Edits to an antibody Fv modelled against a molluscan BolA-like protein 3

The target is BolA-like protein 3 from Mollusca, and the sequence used may represent one domain of the protein.

Target sequence: MTEGEQKIFQVLKKKFPKHTEIQVADISGGCGAMFEVSIEAEEFRGLKTVKQHMLVNQALKEEIAQMHGMRINTKVPS

The binder is an antibody Fv, with a heavy and a light variable domain.

Starting design: VH: EVQLVESGGGLVQPGGSLRLSCAASGFTDDYYYMNWVRQAPGKGLEWVGFIMNKARGYTTEYSTSVKGRFTISRDNSKNTLYLQMNSLRAEDTAVYYCARFDMVLMGAFWGQGTLVTVSS VL: DIQMTQSPSSLSASVGDRVTITCRASSSVFLLHWYQQKPGKAPKLLIYDASVLLSGVPSRFSGSGSGTDYTLTISSLQPEDFATYYCQQFKDFHSTFGQGTKLEIK

A model of the two together, with the target as the first chain:
Amino acid sequence: MTEGEQKIFQVLKKKFPKHTEIQVADISGGCGAMFEVSIEAEEFRGLKTVKQHMLVNQALKEEIAQMHGMRINTKVPS
Amino acid sequence: EVQLVESGGGLVQPGGSLRLSCAASGFTDDYYYMNWVRQAPGKGLEWVGFIMNKARGYTTEYSTSVKGRFTISRDNSKNTLYLQMNSLRAEDTAVYYCARFDMVLMGAFWGQGTLVTVSS
Amino acid sequence: DIQMTQSPSSLSASVGDRVTITCRASSSVFLLHWYQQKPGKAPKLLIYDASVLLSGVPSRFSGSGSGTDYTLTISSLQPEDFATYYCQQFKDFHSTFGQGTKLEIK
């Protein structure tokens, strides 16, 4: 993982202790400009998708300031 | 509340110059990318360009239709975005919006627009 | 620049109709958003990342698609839905809009 990917992964791991899966990929060729984040976590249960994405955005607010964009995929554990 | 207010539009002759301003409030302006979008009368939306945030060094990008003629800048002490338009052409006639596009998220915020008319 | 083509360019429909608007990209895009614009107003974001409705957007709006082909659907038109609709893409530090679809009352 790149340094940017690892930083984002560690922040999500701390902010979502009930996660079951976290994947972070730099999709800008390693430039740290664009990331895709996939996270499965119990914290999302009962929330609409936009609310789930709001939680991820708040968790990563400082990291998002240093990137051009981010795609968020959220899932509730089965 | 996020507010964006454009000003500086008006009538200008072909080949002339004009500077638009966008006053921003309700957010920290050195955190977000800021965009200009235009709409010719009766036509669709056209992205003009953006300026990145402090973390990205305030780098700019432009559509091919305006690159080399338009310059985007920002003054964060005044919470203000600028569009310097040079070598204006009739096809630049449009309402110009400033906009904040949240890349992941919860909103796109637009000003009310300011009209630029390029005519003899 | 990636070219975004909307279909149809305009259509007439009645209150209660189901309407489908498509947006096709000349190559794969990263993010795709849908906007509604009423005369004299700035555009309003309805759907981000192809399919996610913003808070406050009625559930009769839905979006789908990936890669190059994207669809906005209104399941039962209401009087307030008569407007022009735009898709917007982001990729490689650039953005482009579709040419718009004007939805008129029949």

The site combines a helical surface, including target Val50, His53, Met54, Asn57 and Ala65, with strand residues Met34 and Gly69 to Ile72 and loop residues such as Ile27 and His68. Numbering is sequential along each chain, not by an antibody scheme. Binder residues are marked heavy or light, and residues with no chain name belong to the target.

All structures and binding effects described here are computed predictions rather than measurements. Each mutant is built from and compared with the current lead, which is initially the starting design.

Mutant 1. Light Tyr48→Leu is predicted to be harmless, with essentially no change in affinity. This framework tyrosine rests against target Val50 and hydrogen-bonds to His53, whereas leucine makes no persistent contact. The tyrosine's interactions therefore seem dispensable. The starting design remains the current lead.

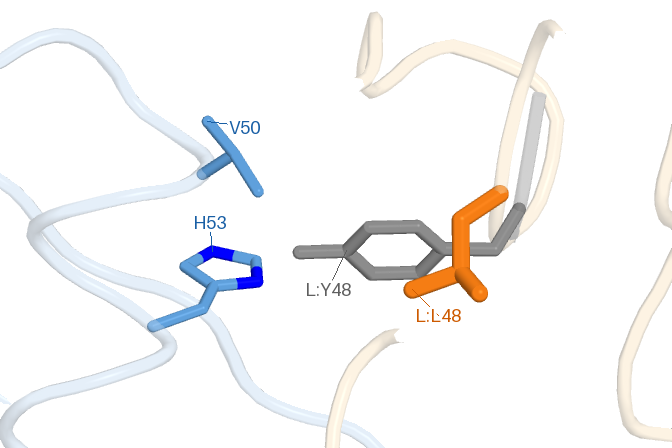
Light Tyr48→Leu beside target Val50 and His53, with the old side chain in gray, the new one in orange and target residues in blue. Throughout, dashed lines are the polar contacts of just the one model drawn; the discussion ignores those that don't recur across predictions.

Mutant 2. With heavy Asn53→Phe, predicted affinity decreases sharply. The asparagine, in CDR-H2, hydrogen-bonds to the backbone of target Ala65. Phenylalanine cannot make that bond and needs much more room, and either feature could be responsible. The mutant cannot be placed reliably on the target, and the edit is dropped.

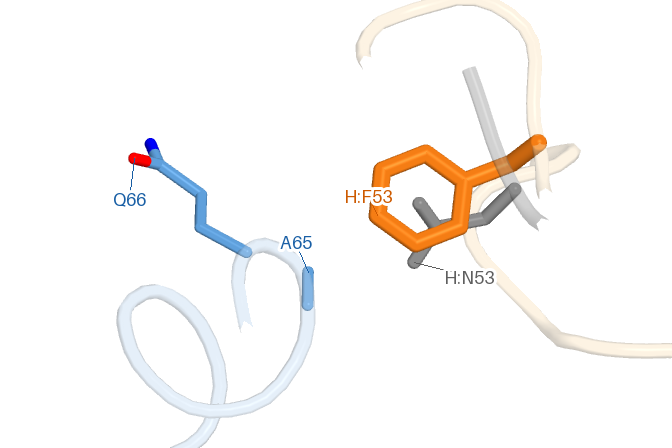
Heavy Asn53→Phe, laid onto the earlier design's pose, with target Ala65 and Gln66.

Mutant 3. Light Asp49→Ile is predicted to be very harmful. This CDR-L2 aspartate forms a salt bridge with target Arg71, and isoleucine offers the positively charged arginine only a hydrocarbon surface. No dependable binding pose emerges, which suggests that the charge pair helps to locate the light chain. The aspartate stays.

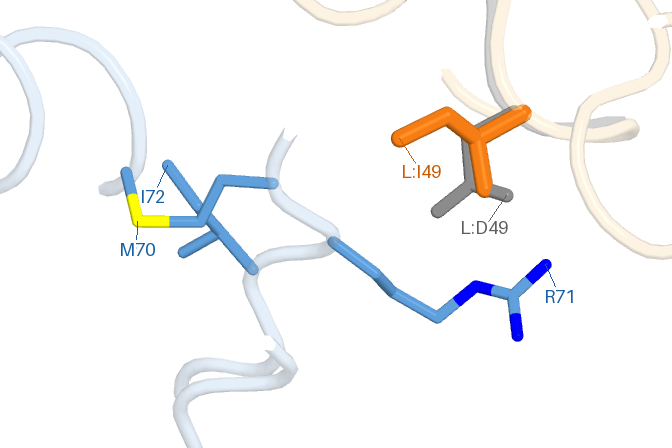
Light Asp49→Ile, laid onto the earlier design's pose, with target Met70, Arg71 and Ile72.

Mutant 4. Heavy Phe50→Leu together with light Val52→Met leaves predicted affinity about the same. In CDR-H2, the phenylalanine lies against target His68, which the smaller leucine only grazes. In CDR-L2, methionine keeps the valine's contact with Thr49 but exchanges Val50 for His53. Elsewhere, heavy Leu105 gains contact with His53 and Met54, and light Leu31 with Met34. Gains and losses may offset one another, and neither edit is carried forward.

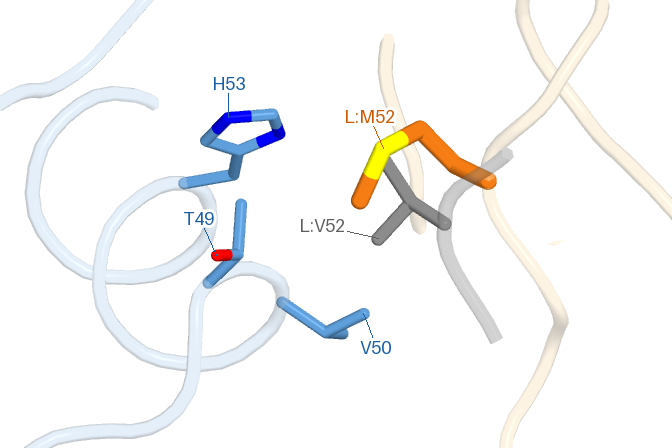
Light Val52→Met with target Thr49, Val50 and His53.

Mutant 5. The mutant carrying heavy Leu105→Asn and light Ser55→Asp is predicted to bind more tightly. At heavy 105, in CDR-H3, asparagine sits against target Asn57 as leucine did, now matching a polar neighbor with a polar side chain. At light 55, in CDR-L2, the serine only skims Val50 and Lys51, while aspartate forms a salt bridge with Lys51. The new charge pair is a plausible source of the gain, but the effects of the two edits cannot be separated. Both enter the current lead.

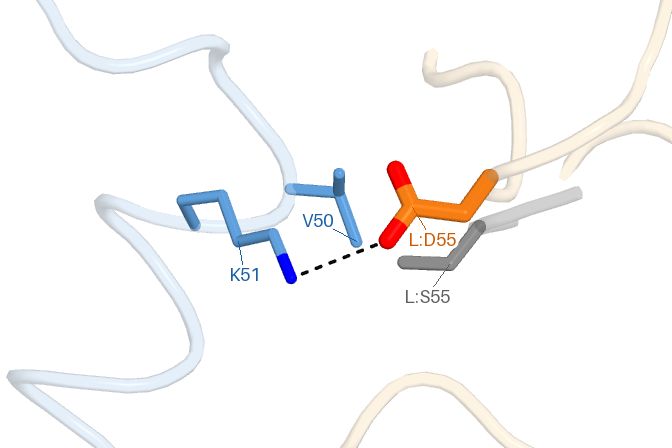
Light Ser55→Asp with target Val50 and Lys51.

Mutant 6. Predicted affinity increases with light Tyr48→Trp. Tryptophan gives up the tyrosine's contact with target Val50 and its hydrogen bond to His53, and has no lasting target contact of its own. Heavy Val104, however, now meets Asn57. The larger ring may act indirectly on the neighboring CDR-H3 loop, although the contacts do not settle the cause. This mutant becomes the current lead.

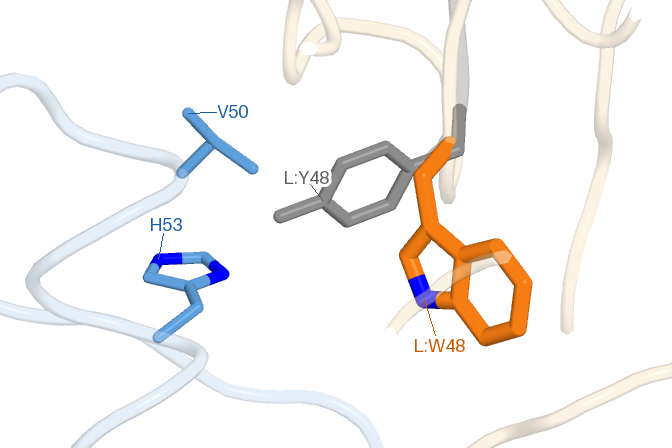
Light Tyr48→Trp with target Val50 and His53.

Mutant 7. Light Asp49→Leu produces a large decrease in predicted affinity. The carboxylate that pairs with target Arg71 is removed, and no reliable complex is obtained. Leucine is closer to aspartate in shape than isoleucine is, so the shared outcome points to lost charge or polarity more than to side-chain branching. The current lead is unchanged.

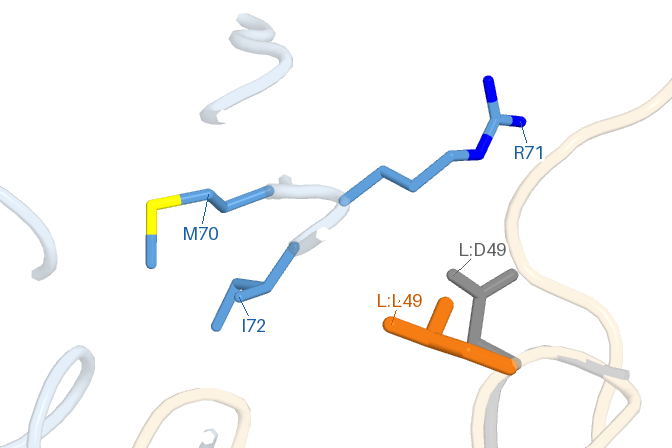
Light Asp49→Leu, laid onto the earlier design's pose, with target Met70, Arg71 and Ile72.

Mutant 8. With light Asp55→Arg, the Fv is predicted to bind far more weakly. The edit replaces the acidic partner of target Lys51 with a long, positively charged side chain, in a region that also holds Lys48. Repulsion is a likely explanation, though the modelled pose is too uncertain to show it. The aspartate is retained.

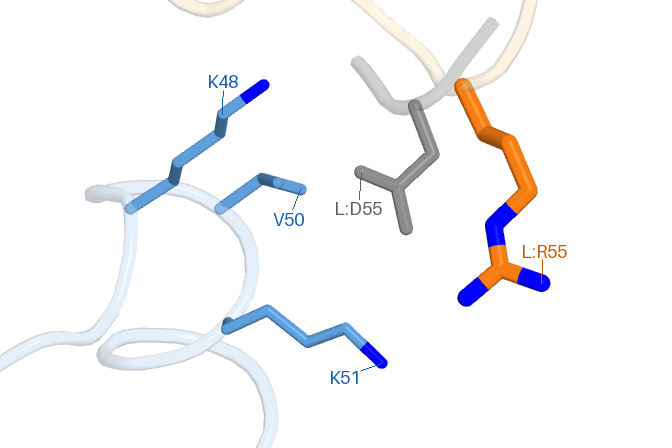
Light Asp55→Arg with target Lys48, Val50 and Lys51.

Mutant 9. Combining heavy Arg56→Tyr with light Val52→Ser is predicted to be strongly harmful. The CDR-H2 arginine lies along target Gln66 and hydrogen-bonds to its backbone, while the valine covers Thr49 and Val50. Tyrosine lacks the arginine's charge and flexibility, and serine offers less nonpolar surface than valine. The mutant finds no convincing placement, and either edit or both may be responsible. Neither is kept.

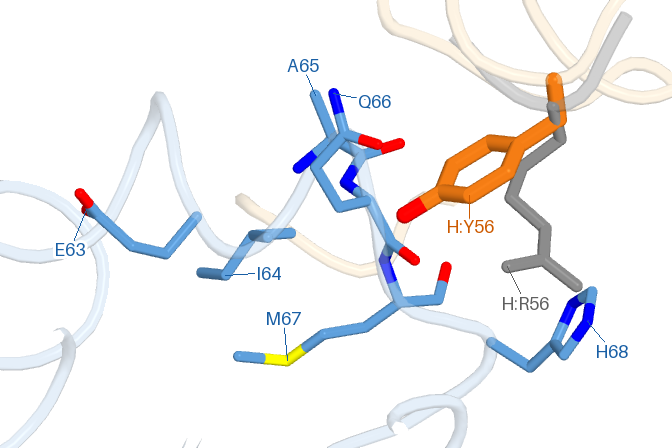
Heavy Arg56→Tyr, laid onto the earlier design's pose, with target residues Glu63 to His68.

Mutant 10. Predicted affinity decreases greatly with light Asp49→Val. Like isoleucine and leucine, valine cannot form the salt bridge to target Arg71, and the binding pose is again unresolved. Because valine is small, excess bulk is an unlikely explanation for the series. The current lead keeps its aspartate.

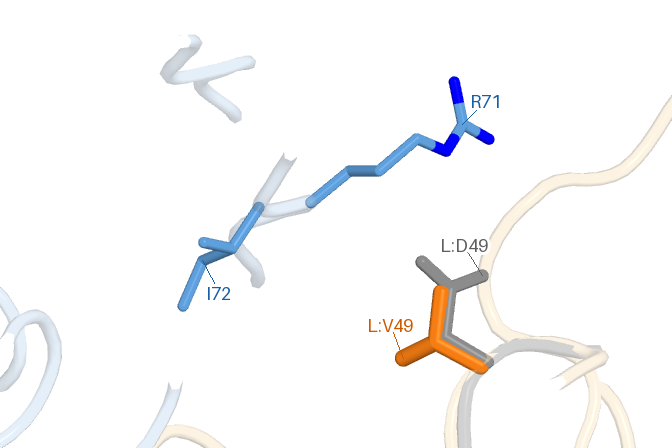
Light Asp49→Val, laid onto the earlier design's pose, with target Arg71 and Ile72.

Mutant 11. Light Val52→Tyr is predicted to make the Fv bind much more weakly. In place of the valine's close fit against target Thr49 and Val50, tyrosine makes only glancing contact with Thr49, His53, Arg71 and Ile72, and the pose shifts. Heavy Val104 gains contact with Met70 and Ile72, but the backbones of heavy Met103 and Val104 lose their hydrogen bonds to Asn57, and heavy Arg56 no longer lies along Gln66. Since flexible methionine was tolerated here in mutant 4, the rigid ring may be what fits poorly. The edit is discarded.

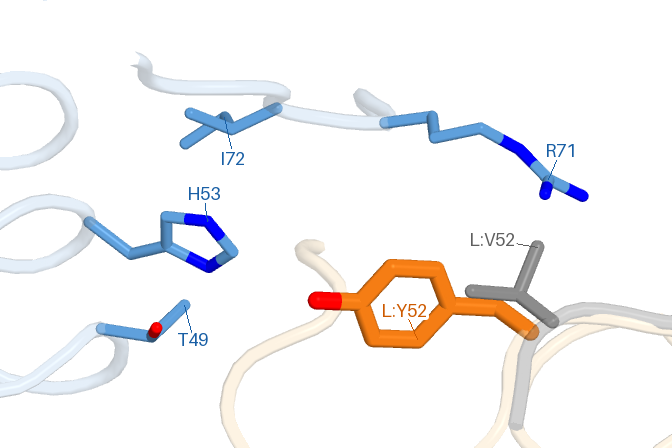
Light Val52→Tyr, with the old binder laid onto the new pose, beside target Thr49, His53, Arg71 and Ile72.

Mutant 12. Heavy Met106→Ile is predicted to be helpful. In the current lead, this CDR-H3 methionine touches target Val50 and His53. Isoleucine nestles against His53, Met54 and Asn57, and its backbone hydrogen-bonds to Asn57. The neighboring contacts also rearrange. Heavy Met103 gives up Ile64 and its bond to Asn57, meets His68 and forms a backbone-to-backbone hydrogen bond with Met70, while heavy Val104 exchanges Asn57 for Met67. The compact, branched side chain may seat the loop better between helix and strand. The edit joins the current lead.

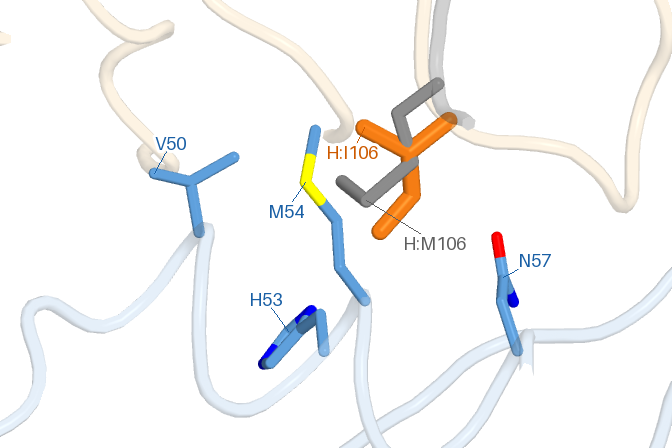
Heavy Met106→Ile with target Val50, His53, Met54 and Asn57.

Mutant 13. With light Trp48→Leu and light Phe90→Leu, predicted affinity increases. Neither aromatic residue has a persistent target contact. Afterwards, light Leu48 merely brushes Val50, and light Leu90, in CDR-L3, still has none. The gains appear in CDR-H3, where heavy Val104 reaches Ile72 and heavy Asn105 lies against Arg71 and hydrogen-bonds to His53 through its backbone. Heavy Tyr33 loses its contact and hydrogen bond with His68, and heavy Arg56 loses its bond to Gln66. Smaller side chains may give CDR-H3 room to settle. Leucine at light 48 was neutral in mutant 1, but on a different background, so neither edit can be credited alone. Both are carried forward.

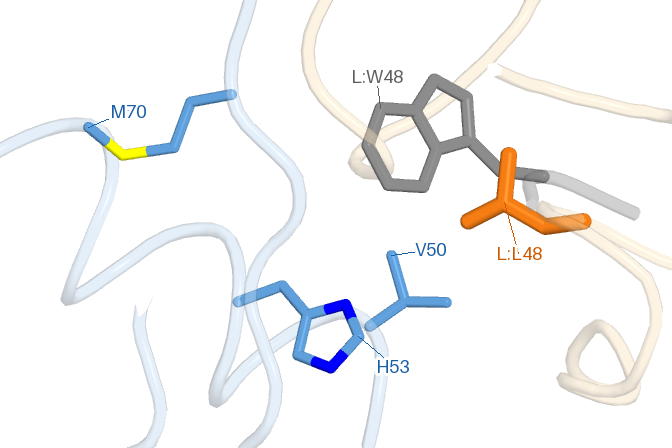
Light Trp48→Leu with target Val50, His53 and Met70.

Mutant 14. Light Asp49→Val, now made in the updated lead, is predicted to be highly harmful. The aspartate here both lies against target Arg71 and pairs with its charge, and with valine no trustworthy pose is found. The rearranged CDR-H3 contacts apparently cannot compensate for losing this salt bridge. The edit is not adopted.

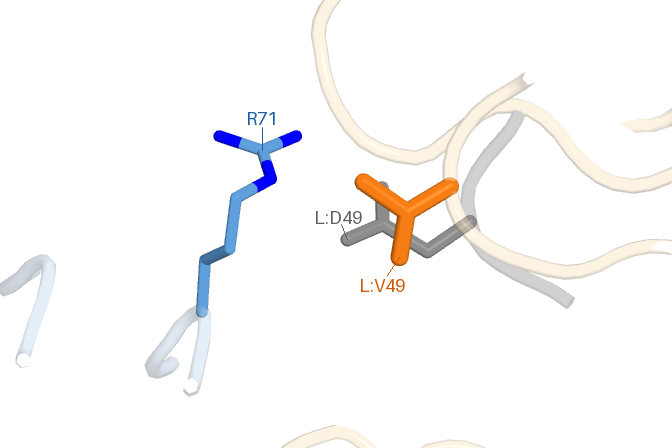
Light Asp49→Val, laid onto the earlier design's pose, with target Arg71.

Mutant 15. The pair heavy Asn105→Leu and light Leu90→Tyr is predicted to bind far more weakly. Heavy Asn105 lies against target Arg71 and Ile72, with hydrogen bonds from its side chain to the Ile72 backbone and from its own backbone to His53. Leucine loses all of these and only grazes Asn57 and Ile64. Light 90 has no stable target contact with either residue. Heavy Tyr33 regains His68 and heavy Val104 meets Met70, evidently without making up the loss. The missing polar bonds are a likely cause, but restoring a ring at light 90 may also matter. The current lead stands.

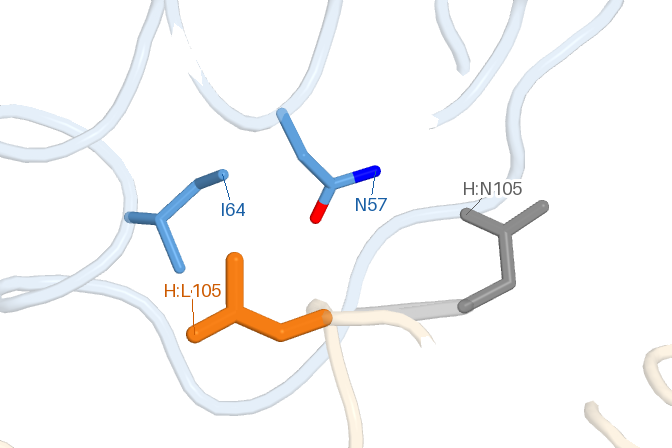
Heavy Asn105→Leu, with the old binder laid onto the new pose, beside target Asn57 and Ile64.

Mutant 16. Heavy Met103→Val is predicted to be harmless, leaving affinity roughly unchanged. Valine preserves the backbone-to-backbone hydrogen bond with target Met70 and adds contact with His68 and Gly69. Heavy Arg56 regains its bond to the Gln66 backbone, heavy Val104 touches Met70, and light Asp92 hydrogen-bonds to His68. These additions bring no clear predicted benefit, and the position seems to contribute mainly through its backbone. Methionine is kept.

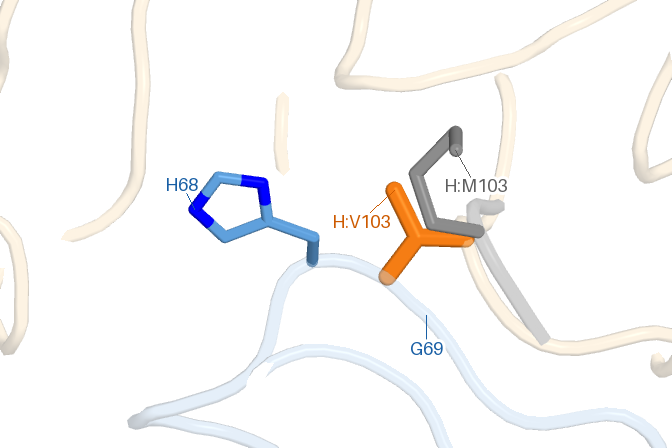
Heavy Met103→Val with target His68 and Gly69.

Mutant 17. With heavy Asn105→Ile and light Asp55→Gly, predicted affinity decreases steeply. Isoleucine rests against target Ile64, giving up the asparagine's contacts with Arg71 and Ile72 and its hydrogen bonds to His53 and Ile72. Light Asp55 by now only skims Lys48, and glycine only skims Val50. Heavy Arg56 bonds to Gln66, heavy Val104 meets Met70 and light Val52 meets Val50. The resemblance to mutant 15 implicates heavy 105, although glycine also removes a charge and may loosen CDR-L2. Neither edit is retained.

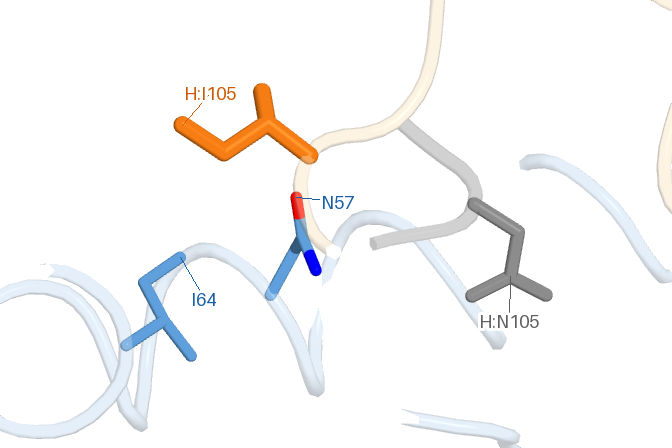
Heavy Asn105→Ile, with the old binder laid onto the new pose, beside target Asn57 and Ile64.

The best design overall is mutant 13, which differs from the start by heavy Leu105→Asn and Met106→Ile and by light Tyr48→Leu, Ser55→Asp and Phe90→Leu. It is predicted to bind much more tightly than the starting design, and its interface is modelled with confidence.

Final design: VH: EVQLVESGGGLVQPGGSLRLSCAASGFTDDYYYMNWVRQAPGKGLEWVGFIMNKARGYTTEYSTSVKGRFTISRDNSKNTLYLQMNSLRAEDTAVYYCARFDMVNIGAFWGQGTLVTVSS VL: DIQMTQSPSSLSASVGDRVTITCRASSSVFLLHWYQQKPGKAPKLLILDASVLLDGVPSRFSGSGSGTDYTLTISSLQPEDFATYYCQQLKDFHSTFGQGTKLEIK

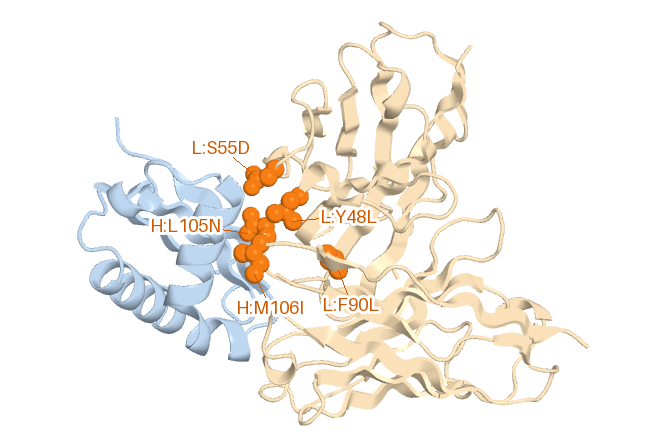
The whole final complex, with the target in pale blue, the binder in pale orange and side chains that differ from the start as orange spheres.

The predictions favor a binder that engages the target's Met70 to Ile72 strand and the adjacent helix together. The clearest preference is for aspartate at light 49, paired with Arg71. In CDR-H3, they favor a branched hydrophobic residue at heavy 106 against His53, Met54 and Asn57. They also favor asparagine at heavy 105, bonded to the Ile72 backbone, although that position was only ever changed alongside another. Heavy 103 bonds to Met70 through its backbone and accepts methionine or valine, while heavy Val104 covers Ile64 and Ile72.

Around this core, light Phe30 spans Ile27, Met34 and Gly69 to Arg71, light Phe93 and heavy Arg56 meet His68, and heavy Tyr31 and Ala55 lie against Ala65. Of these, only heavy Arg56 was edited, and not on its own. The predictions further favor a modest aliphatic side chain at light 52, aspartate at light 55 near the target's lysines, and leucines together at light 48 and 90, which probably act indirectly. They disfavor hydrophobic residues at light 49, arginine at light 55, tyrosine at light 52, phenylalanine in place of heavy Asn53 and, less certainly, a return to hydrophobic residues at heavy 105.